Mutational analysis of a minibinder against a phage integrase SAM-like domain protein

The starting design is a helical minibinder of 69 residues that rests its first two helices, and the loop between them, against a largely helical surface. That surface belongs to the target, a phage integrase N-terminal SAM-like domain-containing protein from Gammaproteobacteria. All structures and binding outcomes described here are computational predictions, not measurements.

Target sequence: MHSKQVLPDFETRLAKVQDVWRDNRSLKQATIVQYLYWIRRFHRYCMVEALSPDEQLTQAGVNNFAQWYARQRQVDTECACEEAQSALRAWAFGLSALGVEVPPWQTGMVGIFQPEPQLQAFAEHLRQHRG

Starting design: MTAEERADRIMKRIRAVFENDDEDAYNPEDSKYFSSFDRFKEQYPGLEPEELFRAFRAALLAKIKAEAQ

Folding the sequences together gives this model.
């Protein structure tokens, strides 16, 4: 019920971003679920706090969200920050691939289709272990 | 809480996530078990869903009991 109250634009973006992620072939179902969990909660946080989700989609904005989340749930802040950052970076990547303008997440961001650093690091790890 | 009860709680969430695509059933504190189930599913692609869940629960329960050691 709660996630279905999101505007059609948000739900449409979620569906389209998932298609972008599937084109990468590196995302397993558990990873996709983890990302969606955090993305929906980030969106709700922005709505409750009267913040712009697009403007908050930065490393600092996501850290503020994760700290708020950790306080509400009384869970480890560092773990929440790490998972939220991973999920919201993937979200920003997907939105950028769809032509949505997002604030720079990393210093020196170049081109809309730059793979997520997390995905790049994962791919590099696989190359090392395959080799 | 017993190992069996903990295993059943985790399995309930895993079923909701993997059978019903219910991301709200995801739990960051149990992230590793969701990842483990994904890998387990890939190792046994011929198992029917109920057989897969049953087999994973047995492995999960054994792991929980070993960790309580």
């Amino acid at each position: 019920m709660h996630s279905k109250q999101v505007l059609p634009d948000f739900e449409t973006r979620l569906a389209k971003v998932q298609d972008v992620w599937r084109d990468n072939r590196s995302l397993k179902q558990a990873t996709i679920v983890q990302y969606l969990y955090w993305i929906r909660r980030f969106h709700r946080y922005c709505m409750v706090e009267a913040l712009s989700p697009d403007e908050q989609l930065t490393q600092a904005g996501v850290n503020n969200f994760a700290q708020w989340y950790a306080r509400q749930r009384q869970v480890d802040t560092e773990c929440a920050c790490e998972e939220a950052q991973s999920a919201l970076r993937a979200w920003a990547f997907g939105l950028s691939a769809l032509g949505v303008e997002v604030p720079p997440w990393q210093t020196g961001m170049v081109g809309i289709f730059q793979p997520e650093p997390q995905l790049q690091a994962f791919a590099e790890h696989l190359r090392q272990h395959r080799g | 809480m017993t190992a069996e009860e903990r295993a059943d709680r985790i399995m309930k969430r895993i079923r909701a996530v993997f059978e019903n695509d219910d991301e709200d059933a995801y739990n960051p504190e149990d992230s590793k078990y969701f990842s483990s189930f994904d890998r387990f599913k890939e190792q046994y692609p011929g198992l029917e869903p109920e057989e897969l869940f049953r087999a994973f629960r047995a492995a999960l329960l054994a792991k929980i009991k070993a960790e309580a050691q």

On the binder's first helix, V17 lies against target V33, and F18 against target Q29 and A30. In the loop, E23 and D24 form salt bridges with target R40 and R41, respectively. Binder Y26 covers target V33, Q34 and Y37 and hydrogen bonds to target Q34 and E83, while P28 meets target Y37 and W38. On the second helix, S31, D38, K41 and E42 engage target K28, Q29, A30 and Q34. Each candidate mutates the template, the best binder so far.

(1) The first candidate combines S31R, D38E and E42K. In the template, S31 hydrogen bonds to target Q34, D38 to the backbone of target Q29 and A30, and E42 pairs with target K28. Computed binding drops sharply, and no reliable complex emerges. Placing one lysine opposite another probably turns attraction into repulsion, although the bulky arginine may also contribute.

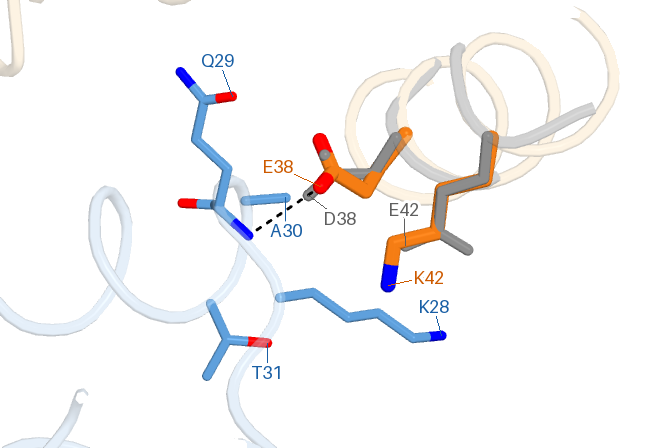
D38E and E42K near target K28, Q29 and A30, with old side chains in gray, new ones in orange and target residues in blue. Only one of the repeated predictions is pictured each time, with dashes for its possible hydrogen bonds; the text goes by what most predictions agree on, which may be fewer bonds.

(2) V17Y, E29R and D38M alter residues that respectively touch target V33, graze target V75 and bond to the backbone of target Q29 and A30. The result is a large fall in computed binding. The binder's placement is uncertain, but methionine cannot reproduce the carboxylate's hydrogen bonds, and tyrosine may overfill the valine's space.

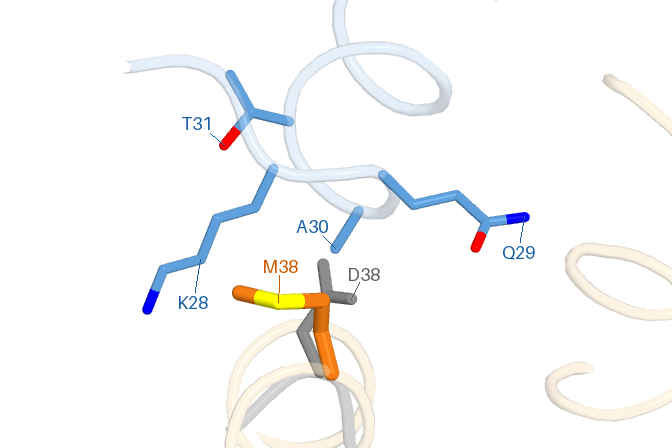
D38M laid onto the template's pose, beside target K28, Q29 and A30.

(3) D24E and D38E lengthen the acids facing target R41 and the target Q29–A30 backbone, while R39V replaces a residue with no lasting contact. Computed binding is essentially unchanged, and the template is retained. Both glutamates preserve the earlier interactions, suggesting that either acid length can serve. The pose shifts, bringing binder E23, S36 and F40 against target V33, F122 and L126, without net benefit.

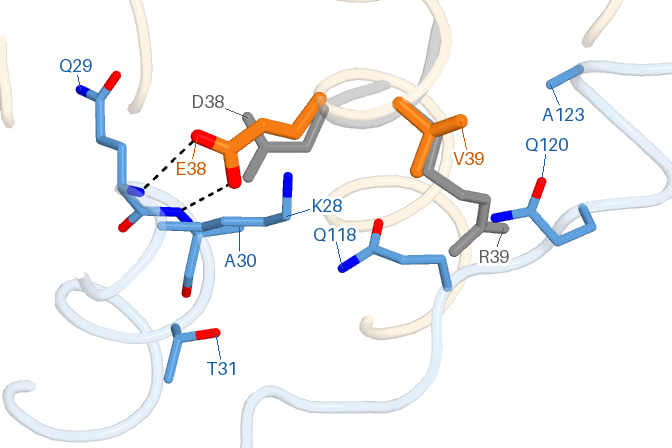
D38E and R39V, with the old binder laid onto the new pose, near target K28–T31, Q118, Q120 and A123.

(4) Next come E23G, F34I and K41N. Binder E23 leans on target L36 and pairs with target R40, F34 brushes target A30, and K41 hydrogen bonds to target Q29. Computed binding goes down steeply, leaving no dependable pose. Glycine removes the charge that complements the arginine and may loosen the loop, though its effect is not isolated.

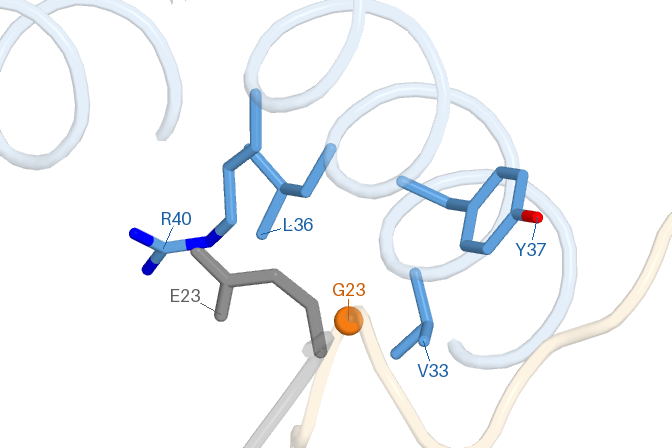
E23G beside target V33, L36, Y37 and R40.

(5) R9E reverses a charge outside the interface, and E23D shortens the acid that meets target L36 and R40. Computed binding goes up, and both mutations enter the template. D23 keeps the same packing and salt bridge, so the contacts do not explain the gain. A less flexible acid might help, as might a more negative binder facing this basic patch.

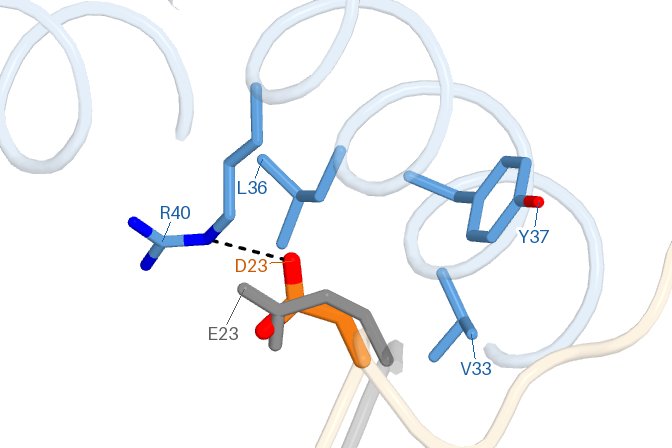
E23D with target V33, L36, Y37 and R40.

(6) D23P replaces that partner of target R40, alongside I10V and A59V at positions without persistent target contacts. This candidate shows far lower computed binding and cannot be placed reliably. Like glycine, proline offers the arginine no charge, and it also constrains the backbone. The valines could separately disturb the binder's helices.

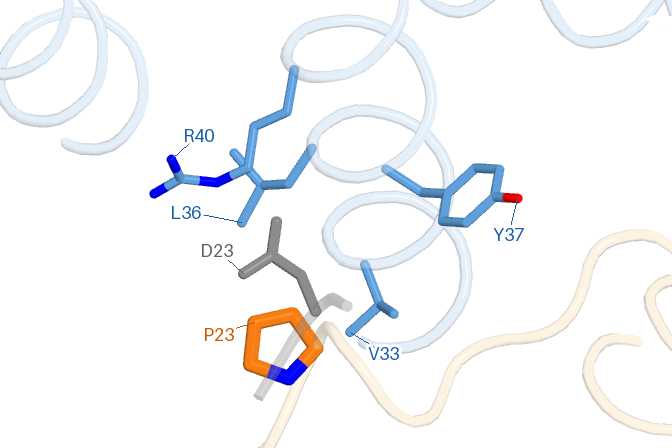
D23P near target V33, L36, Y37 and R40.

(7) V17Y, Y26A and P28R change residues that together cover target V33, Q34, Y37 and W38. A steep decline in computed binding follows, with no well-defined complex. Alanine discards the tyrosine's ring and hydroxyl, and arginine is probably a poor substitute for a compact proline against aromatic side chains. Any of the three mutations could be responsible.

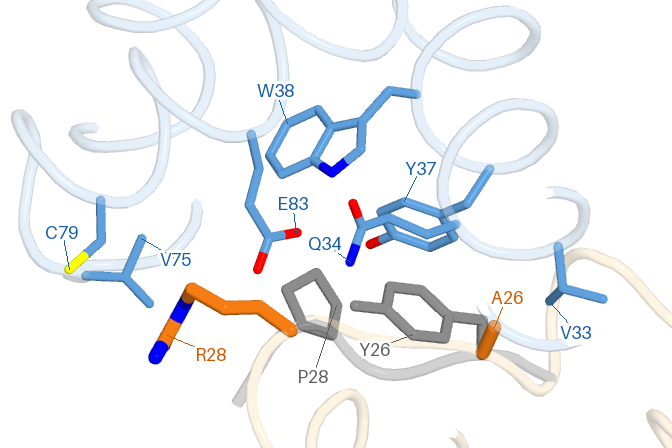
P28R and Y26A laid onto the template's pose, among target V33, Q34, Y37, W38 and E83.

(8) F18I alters the ring lying on target Q29 and A30. It comes with S31D and F34L, where the serine now only skims target Q34 and E83 and the phenylalanine skims target A30. Computed binding falls heavily, and the pose is unresolved. Plausible causes are the loss of aromatic surface and a new acid close to target E83.

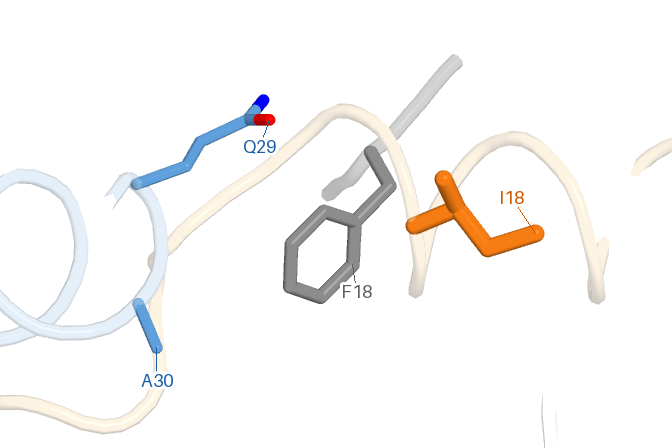
F18I overlaid on the template's pose, with target Q29 and A30.

(9) P28R, S31Y and D38Q replace the proline on target Y37 and W38, the serine near target Q34, and the acid at the target Q29–A30 backbone. Computed binding is much reduced. Without a trustworthy pose, the explanation is tentative: two large side chains may crowd the interface, and neutral glutamine should hold backbone amides less firmly than an acid.

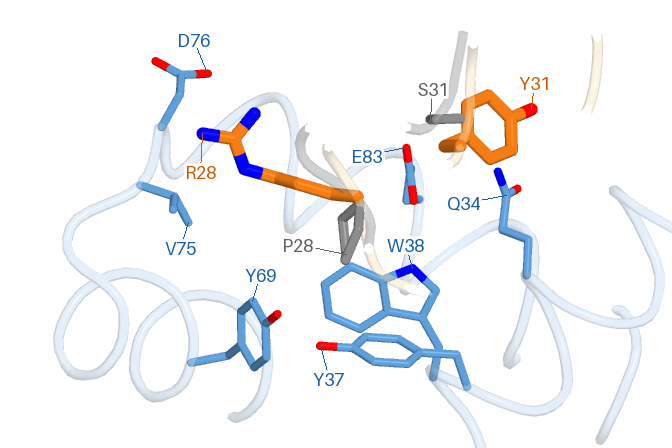
P28R and S31Y laid onto the template's pose, near target Q34, Y37, W38 and E83.

(10) P28D, E29I and D38E affect the contacts with target Y37 and W38, target V75, and the target Q29–A30 backbone, respectively. Computed binding goes far down, and no convincing arrangement is predicted. Because D38E is tolerated in candidate 3, suspicion falls on the loop mutations, particularly the charge introduced against two aromatic rings.

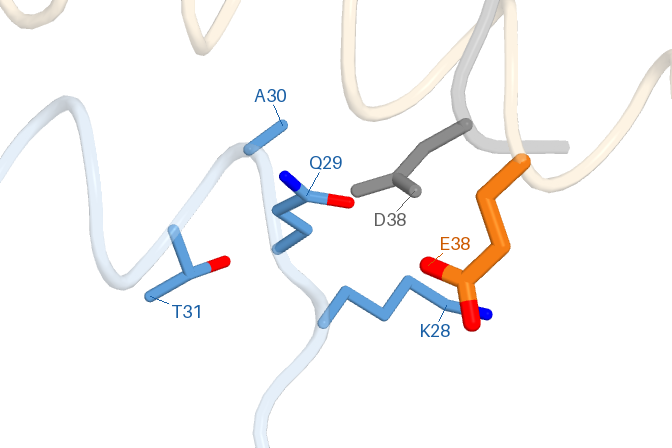
D38E overlaid on the template's pose, beside target K28, Q29 and A30.

(11) Here D38E is joined by S35H and Q43E. Binder D38 holds the target Q29–A30 backbone, S35 scarcely reaches target A30, and Q43 has no regular partner. Computed binding rises, and all three are carried forward. H35 rests on target A30 and hydrogen bonds to target Q34, while E38 keeps the backbone bonds and adds packing against target K28 and Q29. Together these may outweigh the hydrogen bonds lost from Y26 to target Q34 and from K41 to target Q29.

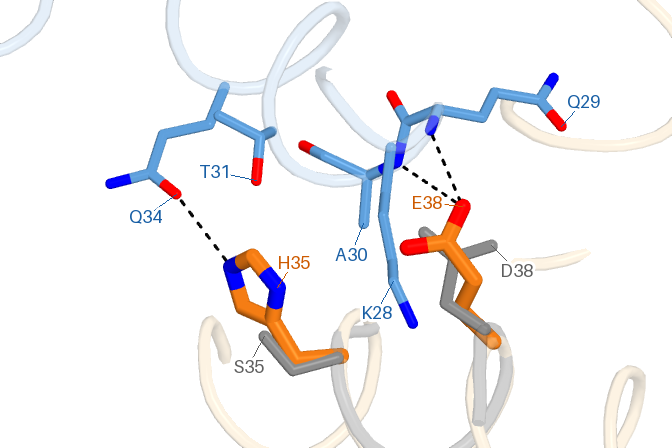
D38E and S35H with target K28, Q29, A30 and Q34.

(12) Y26F removes the hydroxyl bonded to target E83, and S31H enlarges a residue in light contact with target Q34 and E83. The loss of computed binding is large. F26 still covers target V33, Q34 and Y37, and H31 now touches and hydrogen bonds to target E83, though E42 loses its packing on target K28. The hydroxyl may matter in a way histidine cannot replace, or the histidine may itself fit poorly.

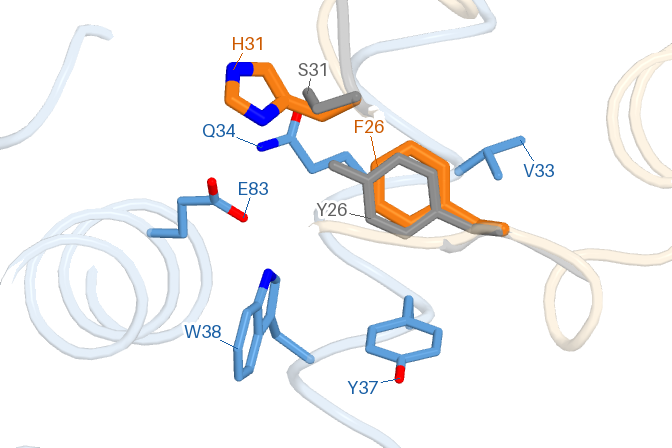
Y26F and S31H among target V33, Q34, Y37 and E83.

(13) E29N neutralizes the residue on target V75, while F56Y and K63A alter third-helix positions that make no sustained contact. With these, computed binding goes up, and the candidate becomes the template. N29 stays on target V75, and target Q34 now hydrogen bonds to binder Y26 and S31 in place of H35. Removing an acid near target D76 may help, but so may the third-helix mutations, indirectly.

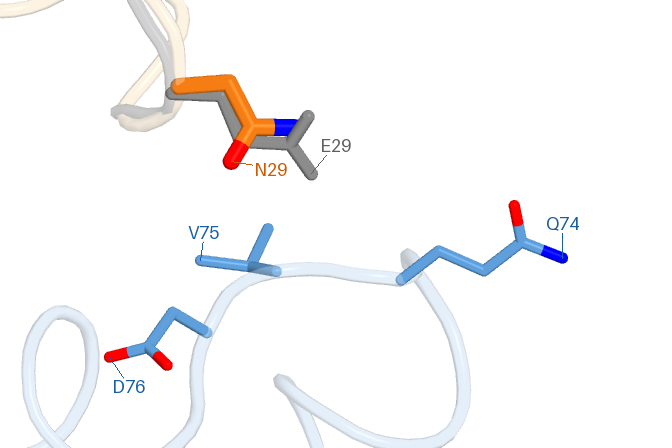
E29N, with the old binder laid onto the new pose, beside target Q74, V75 and D76.

(14) Y26L and P28V substitute aliphatic side chains for the two residues against target Y37, and R39E reverses a charge with no stable partner. Computed binding drops a long way, and the binder has no clear position. Hydrophobicity alone seems insufficient, since leucine cannot hydrogen bond to target Q34 or E83 and valine lacks proline's hold on the loop's shape.

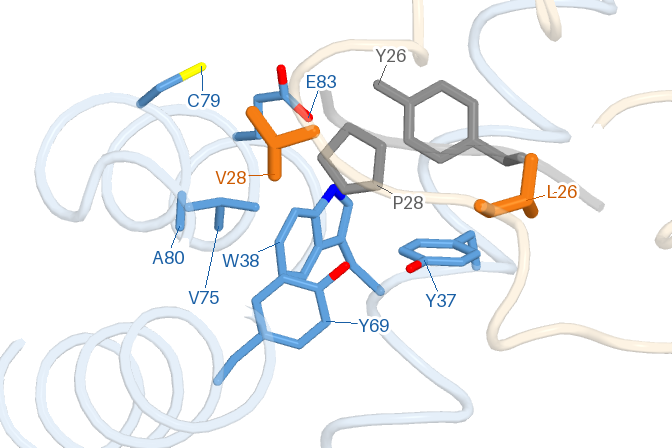
P28V and Y26L near target Y37, W38, V75 and E83.

(15) F18M replaces the ring against target Q29 and A30, accompanied by the conservative R39K outside the interface. Computed binding goes down, though less drastically than in candidate 14. M18 touches target Q29 and forms a backbone hydrogen bond with it but leaves target A30, and Y26 loses its packing on target V33. The rigid ring probably seats this region better than a flexible chain.

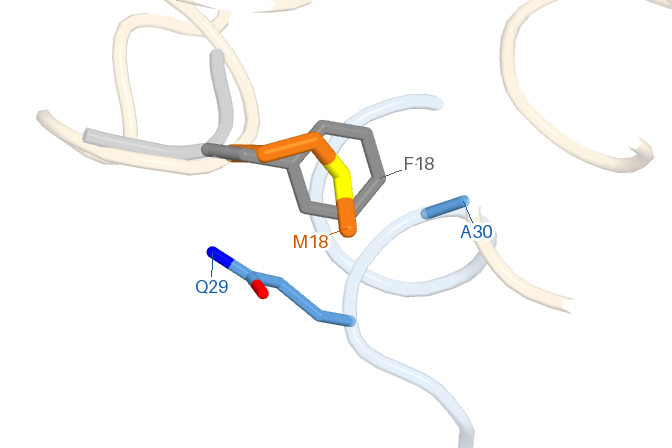
F18M beside target Q29 and A30.

(16) Y26N, E38D and K41R change the tyrosine spanning target V33, Q34, Y37 and E83, the acid on target K28–A30, and a lysine just reaching target Q29. Computed binding declines severely, with no credible pose. Aspartate serves at position 38 in earlier templates, so the likelier cause is asparagine, which is too small to reproduce the tyrosine's packing and reach.

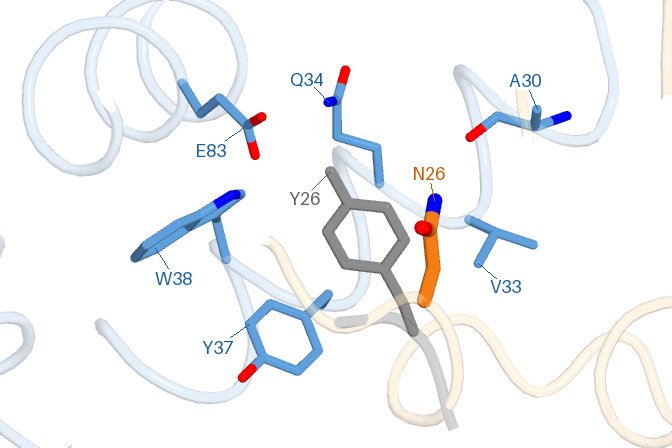
Y26N laid onto the template's pose, with target V33, Q34, Y37 and E83.

(17) D23E lengthens the acid paired with target R40, N29Y enlarges the residue on target V75, and R39A trims one without a consistent contact. Computed binding is far lower. E23 keeps the salt bridge but no longer lies along target R40, and Y29 touches target V75 and bonds to the backbone of target Q74. Target Q34 exchanges its bonds with binder Y26 and S31 for one with H35, suggesting that the larger side chains unsettle the loop.

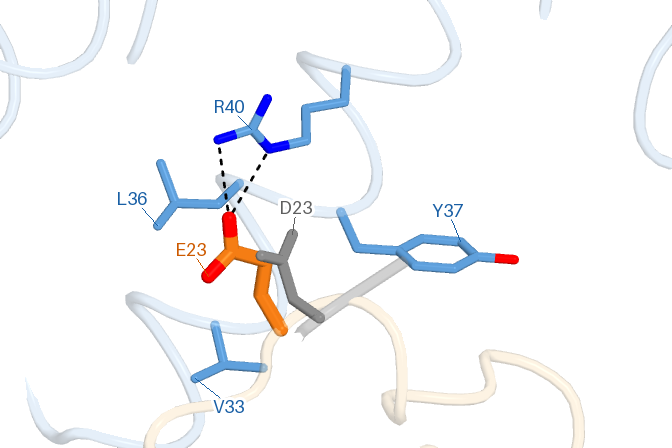
D23E beside target V33, L36, Y37 and R40.

The best design is candidate 13, which carries R9E, E23D, E29N, S35H, D38E, Q43E, F56Y and K63A. Its computed binding is far above that of the starting design, and its interface is predicted with confidence.

Final design: MTAEERADEIMKRIRAVFENDDDDAYNPNDSKYFHSFERFKEEYPGLEPEELFRAYRAALLAAIKAEAQ

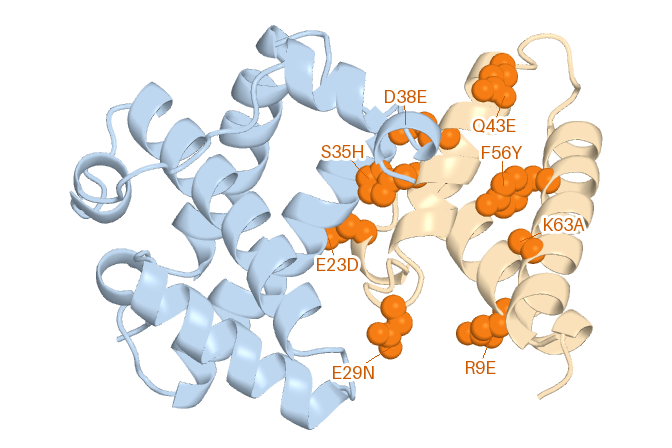
The final complex, with the target in pale blue, the binder in pale orange and side chains that differ from the start as orange spheres.

The predictions favor a binder whose loop places tyrosine at position 26, with its ring on target V33, Q34 and Y37 and its hydroxyl able to reach target E83, and proline at 28 against target Y37 and W38. Acids flank this center: aspartates at 23 and 24 for target R40 and R41, glutamate at 42 for target K28, and a carboxylate at 38 for the backbone of target Q29 and A30. Binder V17, F18 and H35 cover target V33, Q29 and A30, while small polar residues suit positions 29 and 31.

Computed binding goes down in candidates that remove the acid at 23, 38 or 42, replace F18, Y26 or P28, or put bulky side chains at 17, 29 or 31. Because mutations always come in groups, each of these preferences remains an inference.